# A nanobody against a DUF3606 domain from Ferruginibacter

The surface covered by this nanobody ran from an N-terminal loop across short helices and the turns between them, mixing exposed leucines and isoleucines with acidic side chains. It belonged to the target, a DUF3606 domain-containing protein from Ferruginibacter. All structures and binding outcomes described here were predicted by computation, and none came from an assay.

Target sequence: MSSEIKIKIPVKFDTINSNDLSELIWWSAHLGVGPEKLLSAIDHIGNSVQEVRKHIGLRNTEGNQKLR

Starting nanobody: QVQLVESGGGLVQAGDSLRLSCAASGRTDSIALIAWFRQAPGKEREFVAAILWSGRGTYYADSVRGRFTISKDNAKNTVNLRMNSLKSEDTAIYYCAALLESSNYLSSGDELFDYWGQGTQVTVSS

Computed backbone of the complex, before any changes:
């Protein structure tokens, strides 16, 4: 059953379960940041997707440009 | 631009321990995560364990959780897999692979990993 890394759509879209490698990688893809930056963000502000997205957006864009 | 070399494989008996090493060289500052995979003859390659390059997170397949330990030696840029309580079903070629910060995270499975070692054979006899 656990024979490979299978990237699955998360069960919940409001929080990130960073203890699940599949979910960590899925959110890395969806948010456009590598796992180290994603984990650093979660350490700072918690695992809320809305707050993490805002944090990453502020660091990635200046002048109010946003991720699409 | 990253090179990976596995070592430490061999023939052991069921119940024994073995330690594999994955030495990384080249642009190691680009690595996000090192993972171990294994492949037995006639089977698909399967995930075993992974460690973030920073060392802040480790992940294990259910079949090895509690028996295998992944760790990183920062001084040597080496990731180790300590395998305890080995079983015949652990017999496989073991590969380490690198996932970079710049990798295509829309890929899946082992295609996520840009660099692979050549593998080291582990054989567990009963």
């Amino acid at each position: 059953m656990s024979s490979e890394i299978k990237i699955k759509i998360p069960v919940k879209f409001d929080t990130i379960n960073s203890n699940d490698l599949s979910e960590l990688i899925w959110w890395s893809a969806h948010l456009g940041v590598g796992p180290e930056k994603l984990l650093s963000a979660i350490d700072h502000i918690g695992n809320s997707v809305q707050e993490v997205r805002k944090h990453i957006g502020l660091r990635n864009t200046e002048g109010n440009q946003k991720l699409r | 631009q990253v090179q990976l070399v596995e070592s430490g494989g061999g023939l052991v008996q069921a119940g024994d321990s073995l330690r594999l090493s994955c030495a990384a060289s080249g642009r190691t500052d680009s690595i996000a995560l090192i993972a171990w995979f294994r492949q037995a003859p006639g089977k698909e390659r399967e995930f075993v364990a992974a460690i973030l390059w920073s060392g802040r997170g480790t992940y294990y397949a259910d079949s090895v959780r509690g028996r295998f330990t992944i760790s990183k030696d920062n001084a040597k840029n080496t990731v180790n897999l300590r395998m305890n309580s080995l079983k015949s079903e652990d017999t496989a070629i073991y590969y380490c692979a690198a996932l970079l910060e710049s990798s295509n995270y829309l890929s899946s499975g082992d295609e996520l990993f840009d660099y692979w070692g050549q593998g080291t054979q582990v054989t567990v006899s009963s």

Residues are numbered sequentially along each chain, without an antibody numbering scheme. In the starting model, the binder's framework lay along target S3 to I5, CDR2 reached from target S18 to D43, and CDR3 spanned target I5, I25 and P35. Each variant was made from the current lead, initially this design, and compared with it.

## Y59→M

Predicted affinity was essentially unchanged by Y59→M in CDR2, and the starting design remained the lead. The tyrosine had hydrogen-bonded to the backbone of target S18 and rested against N19, D20 and L21. Methionine kept only L21 but reached target I5 and S22. With other contacts also rearranging, the gains may have offset the losses.

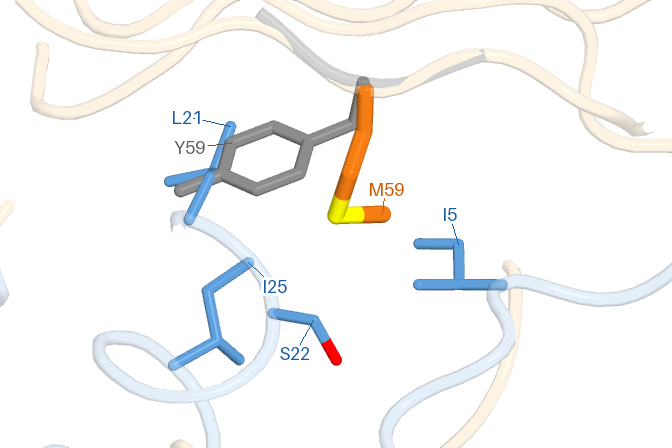
Y59→M near target I5, L21, S22 and I25, with the old binder laid onto the new pose, the old side chain gray, the new one orange and target residues blue. The close-ups each come from a single predicted structure, whose polar contacts are dashed; the description keeps to bonds found in a majority of the models.

## L100→P

The CDR3 mutation L100→P was predicted to strengthen binding and was carried forward. Neither residue touched the target steadily. Nearby, binder S103 gained contact with target G32 and V33, while binder Y105 exchanged target A29 and G34 for I25. Proline restricts backbone rotation, so it may have helped by shaping the loop.

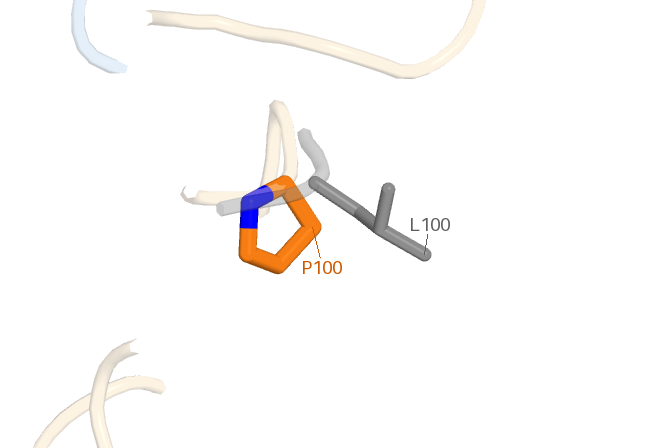
L100→P, with no target residue close enough to be drawn.

## A32→Y

A32→Y in CDR1 came out far behind in the prediction and was dropped. Alanine had set its methyl group against target P35, whereas the tyrosine variant could not be placed reliably on the target. An aromatic ring was probably too large for the space.

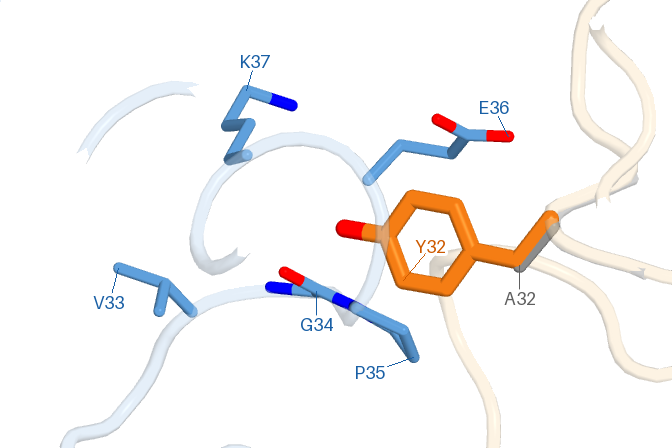
A32→Y beside target V33 to K37, with the variant laid onto the earlier design's pose.

## L99→P

With L99→P in CDR3, predicted affinity fell steeply, so the lead stood. Leucine had made a hydrophobic contact with target I25, and the variant's binding mode was uncertain. Proline may have both removed that contact and distorted the base of the loop.

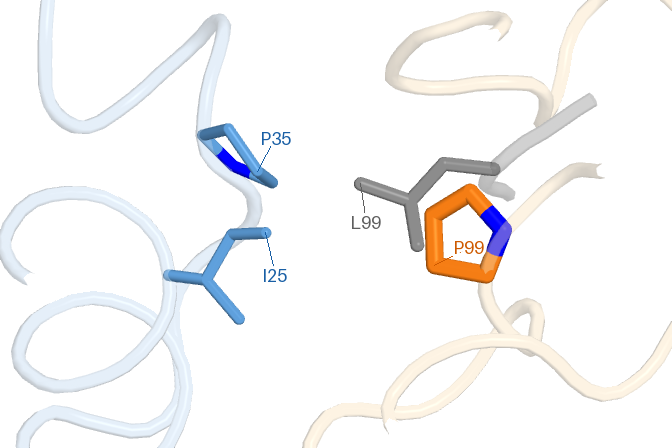
L99→P near target I25 and P35.

## Y105→L

Y105→L in CDR3 was predicted to improve binding, and this variant became the current lead. Tyrosine had touched target I25 and P35, while leucine touched only P35. Elsewhere, binder Y59 gained contact with target D20. The contacts did not clearly explain the gain, though a smaller aliphatic side chain may have fitted more easily.

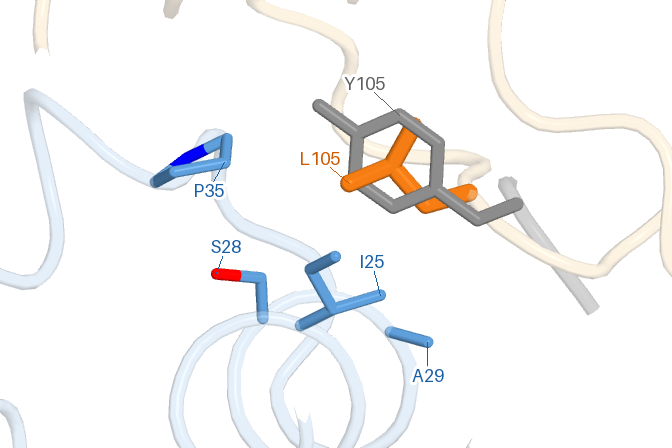
Y105→L among target I25, S28, A29 and P35.

## E101→D

Shortening a CDR3 side chain with E101→D was predicted to weaken binding greatly, and the mutation was discarded. Glutamate had lain along target G34, P35 and E36, hydrogen-bonding to the backbone of E36 and K37. Aspartate formed a salt bridge with K37 but lost the bond to its backbone and the contact with P35. Binder R56 also lost a salt bridge to target E36.

Backbone NH groups at the start of a helix are good partners for a carboxylate, and glutamate's extra methylene probably gave it the reach to engage them fully.

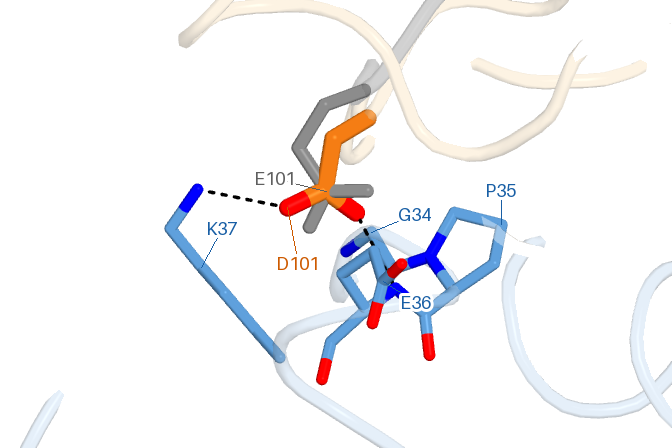
E101→D against target G34, P35, E36 and K37.

## L52→K

Predicted affinity dropped sharply with L52→K in CDR2, leaving the lead unchanged. Leucine had rested against target E36 and L39, and no dependable complex emerged with lysine. Despite the acid nearby, this position seemed better suited to a compact nonpolar group.

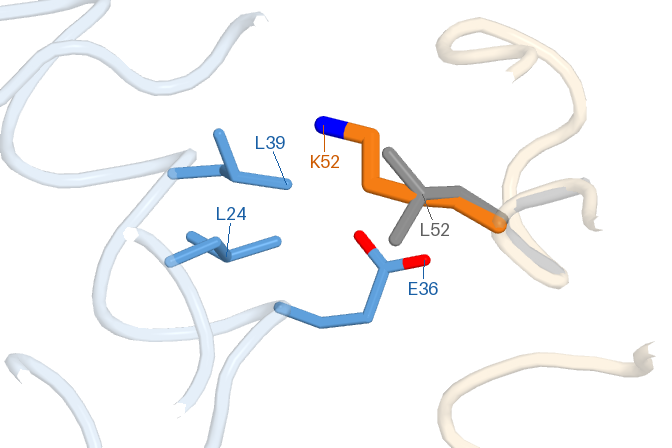
L52→K near target L24, E36 and L39, with the variant laid onto the earlier design's pose.

## L112→R

L112→R in CDR3 was predicted to impair binding severely and was not kept. Leucine had contacted target I7 and I25 while making a backbone hydrogen bond to E4. The arginine variant's position on the target was uncertain, plausibly because burying a charge between isoleucines is costly.

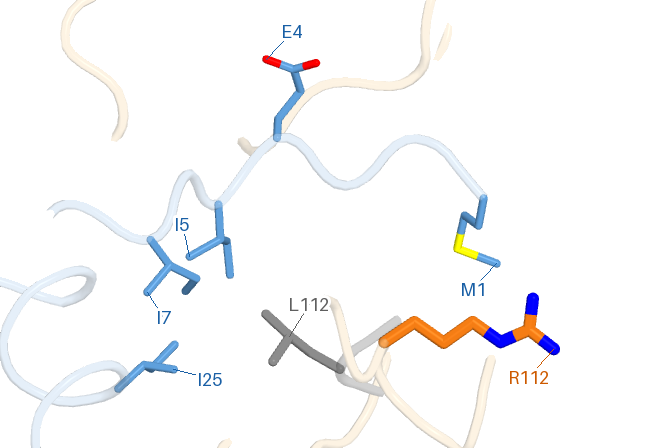
L112→R near target M1, E4, I5, I7 and I25.

## A50→P

The prediction put A50→P in CDR2 far behind the current lead, which was retained. Alanine had only grazed target L21, yet the proline variant had no trustworthy placement. So slight a contact could hardly explain the loss. More likely, proline disturbed the strand supporting CDR2.

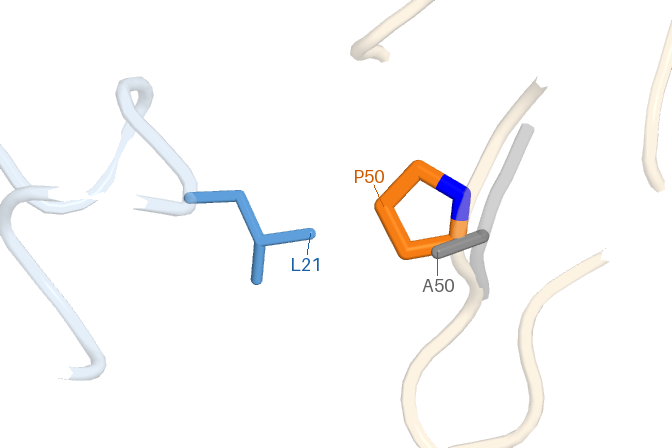
A50→P near target L21, with the variant laid onto the earlier design's pose.

## G55→R

Predicted affinity rose with G55→R in CDR2, and the mutation joined P100 and L105 in the lead. Glycine had made no lasting contact. Arginine formed salt bridges with target E36 and D43 and lay against L39, a setting that suited both its charged tip and its aliphatic stem. These gains apparently outweighed the loss of contacts from binder L33 to target L21 and from binder L52 and W53 to target E36.

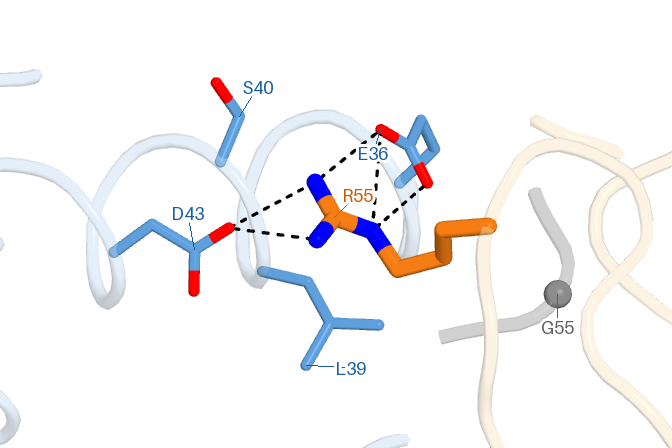
G55→R beside target E36, L39, S40 and D43.

## L52→R

L52→R was predicted to weaken binding greatly and was set aside. Like leucine, arginine touched target L39, and it added salt bridges with E36 and D43. However, the binder shifted, its R55 lost target L39 and D43, and its F37 lost target E4. The two arginines may have competed for the same acids. Lysine had also fared badly before R55 was present, suggesting that position 52 itself disfavored a long, charged side chain.

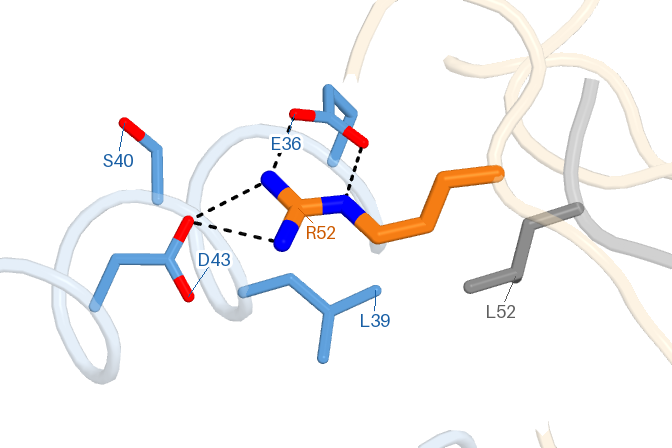
L52→R beside target E36, L39, S40 and D43.

## T58→A

T58→A in CDR2 left predicted affinity about level, and the lead kept its threonine. Neither side chain engaged the target consistently, so removing the hydroxyl and methyl groups appeared to cost little.

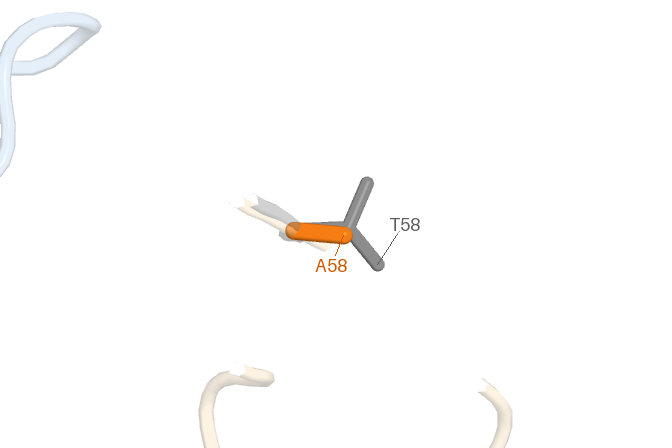
T58→A, with no target residue near enough to be shown.

## E101→S

The E101→S variant came out far behind in the prediction and was not pursued. Serine merely brushed target G34, giving up glutamate's hold on P35 and on the backbone of E36 and K37. Binder R55 also lost its salt bridge to target E36, and other CDR3 contacts loosened. Together with the aspartate result, this suggested that the site needed glutamate's length.

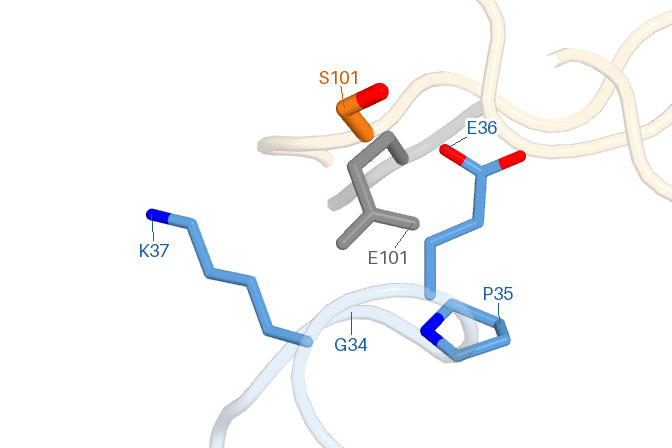
E101→S near target G34, P35, E36 and K37.

## L105→Y

Restoring tyrosine with L105→Y was predicted to impair binding, so leucine stayed. The ring kept the contact with target P35 and added S28 and A29, but binder L106 lost target I7. The larger side chain may have displaced its neighbor. Leucine had now been favored in both backgrounds, although it touched less of the target.

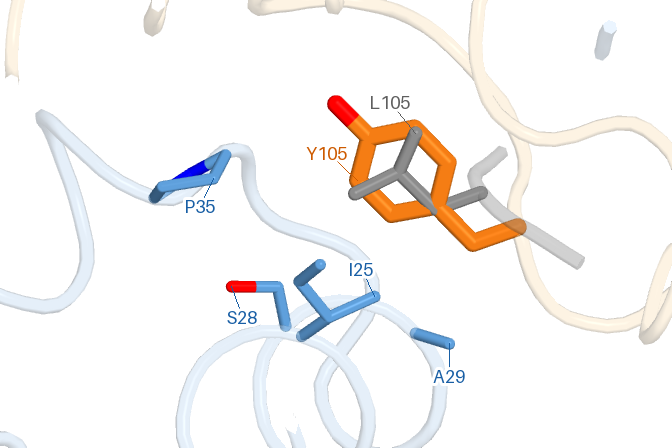
L105→Y among target I25, S28, A29 and P35.

## F113→K

F113→K in CDR3 brought a large fall in predicted affinity and was rejected. Phenylalanine had covered target E4 and I5, with a backbone hydrogen bond to E4, whereas lysine made no stable contact. Binder F47 also lost target I5, and binder L106 lost I7. New contacts elsewhere did not compensate, suggesting that the ring had held a hydrophobic cluster together.

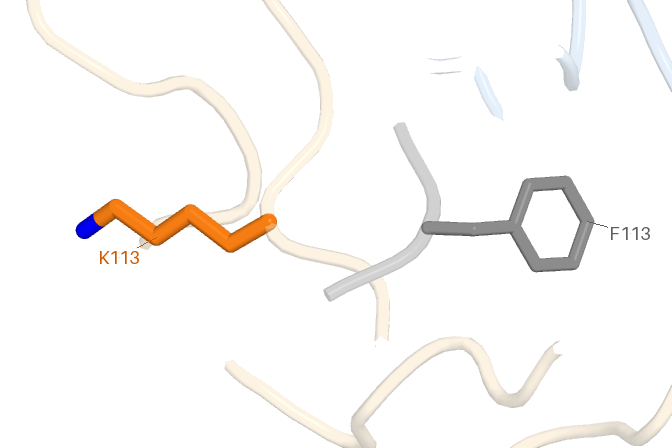
F113→K, with the old binder laid onto the new pose and no target residue close enough to be drawn.

## Y59→H

Y59→H was predicted to impair binding heavily, and tyrosine was retained. Its contacts with target S18 to L21 gave way to an uncertain binding mode. Since methionine had been tolerated without the hydrogen bond to S18, histidine's drawback was more plausibly its polarity and shorter reach beside target L21.

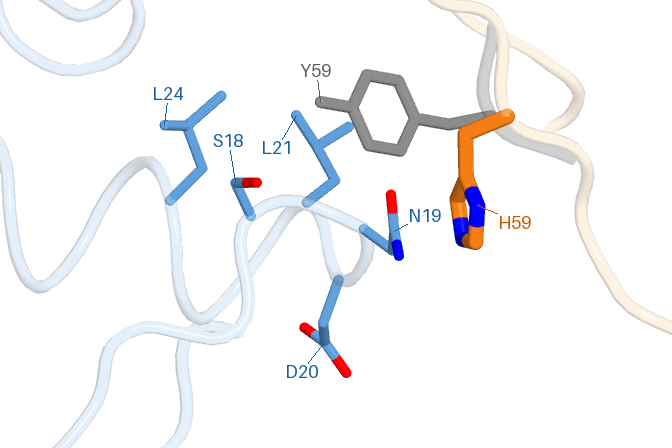
Y59→H near target S18 to L21 and L24, with the variant laid onto the earlier design's pose.

## F113→H

With F113→H, predicted affinity fell far below that of the current lead, which stayed in place. Histidine kept none of phenylalanine's contacts with target E4 and I5. Binder L112 gained target I5 but lost its backbone hydrogen bond to E4, and binder F47 again lost I5. As with lysine, a polar side chain seemed unable to replace the large nonpolar ring.

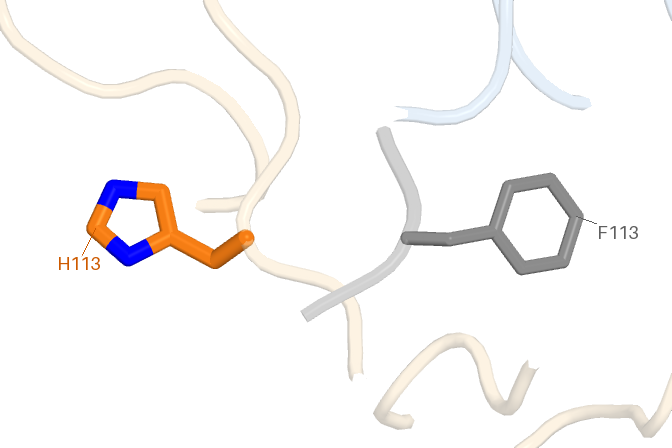
F113→H, with the old binder laid onto the new pose and no target residue near enough to be shown.

## The resulting design

The best design carried G55→R, L100→P and Y105→L. It came out far ahead of the starting nanobody in the prediction, and its interface was modelled with confidence.

Final nanobody: QVQLVESGGGLVQAGDSLRLSCAASGRTDSIALIAWFRQAPGKEREFVAAILWSRRGTYYADSVRGRFTISKDNAKNTVNLRMNSLKSEDTAIYYCAALPESSNLLSSGDELFDYWGQGTQVTVSS

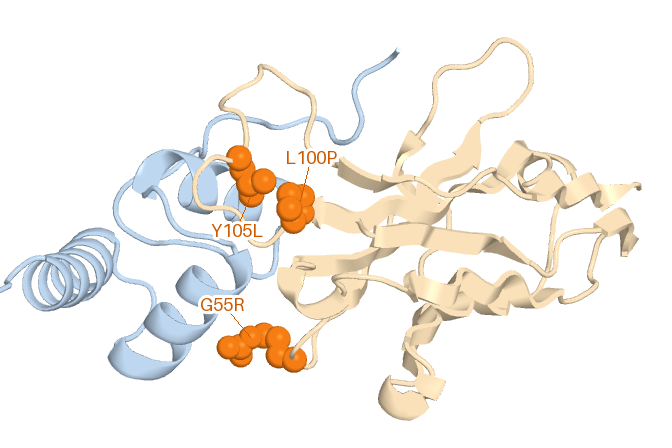
The whole final complex, with the target pale blue, the binder pale orange and the side chains that differ from the start as orange spheres.

## What this target wants from a binder

The predictions favored nonpolar cover for target I5, I7, L21 and I25. Binder L99, L112 and F113 supplied it, alongside F37, F47 and L106, which were not varied. Binder position 59 accepted tyrosine or methionine beside target L21. Around target P35, the modest side chains of binder A32 and L105 were preferred to tyrosine.

Charge was favored at specific positions. Binder E101 had the length to reach the backbone of target E36 and K37, while binder R55 bridged target E36 and D43, with binder L52 remaining nonpolar against target L39. Proline at binder position 100 helped without a steady contact of its own.

The predictions argued against charged or polar replacements at binder positions 52, 112 and 113, histidine at 59, shorter side chains at 101, and proline at 50 or 99. A new salt bridge was not enough when it came at the expense of the surrounding fit.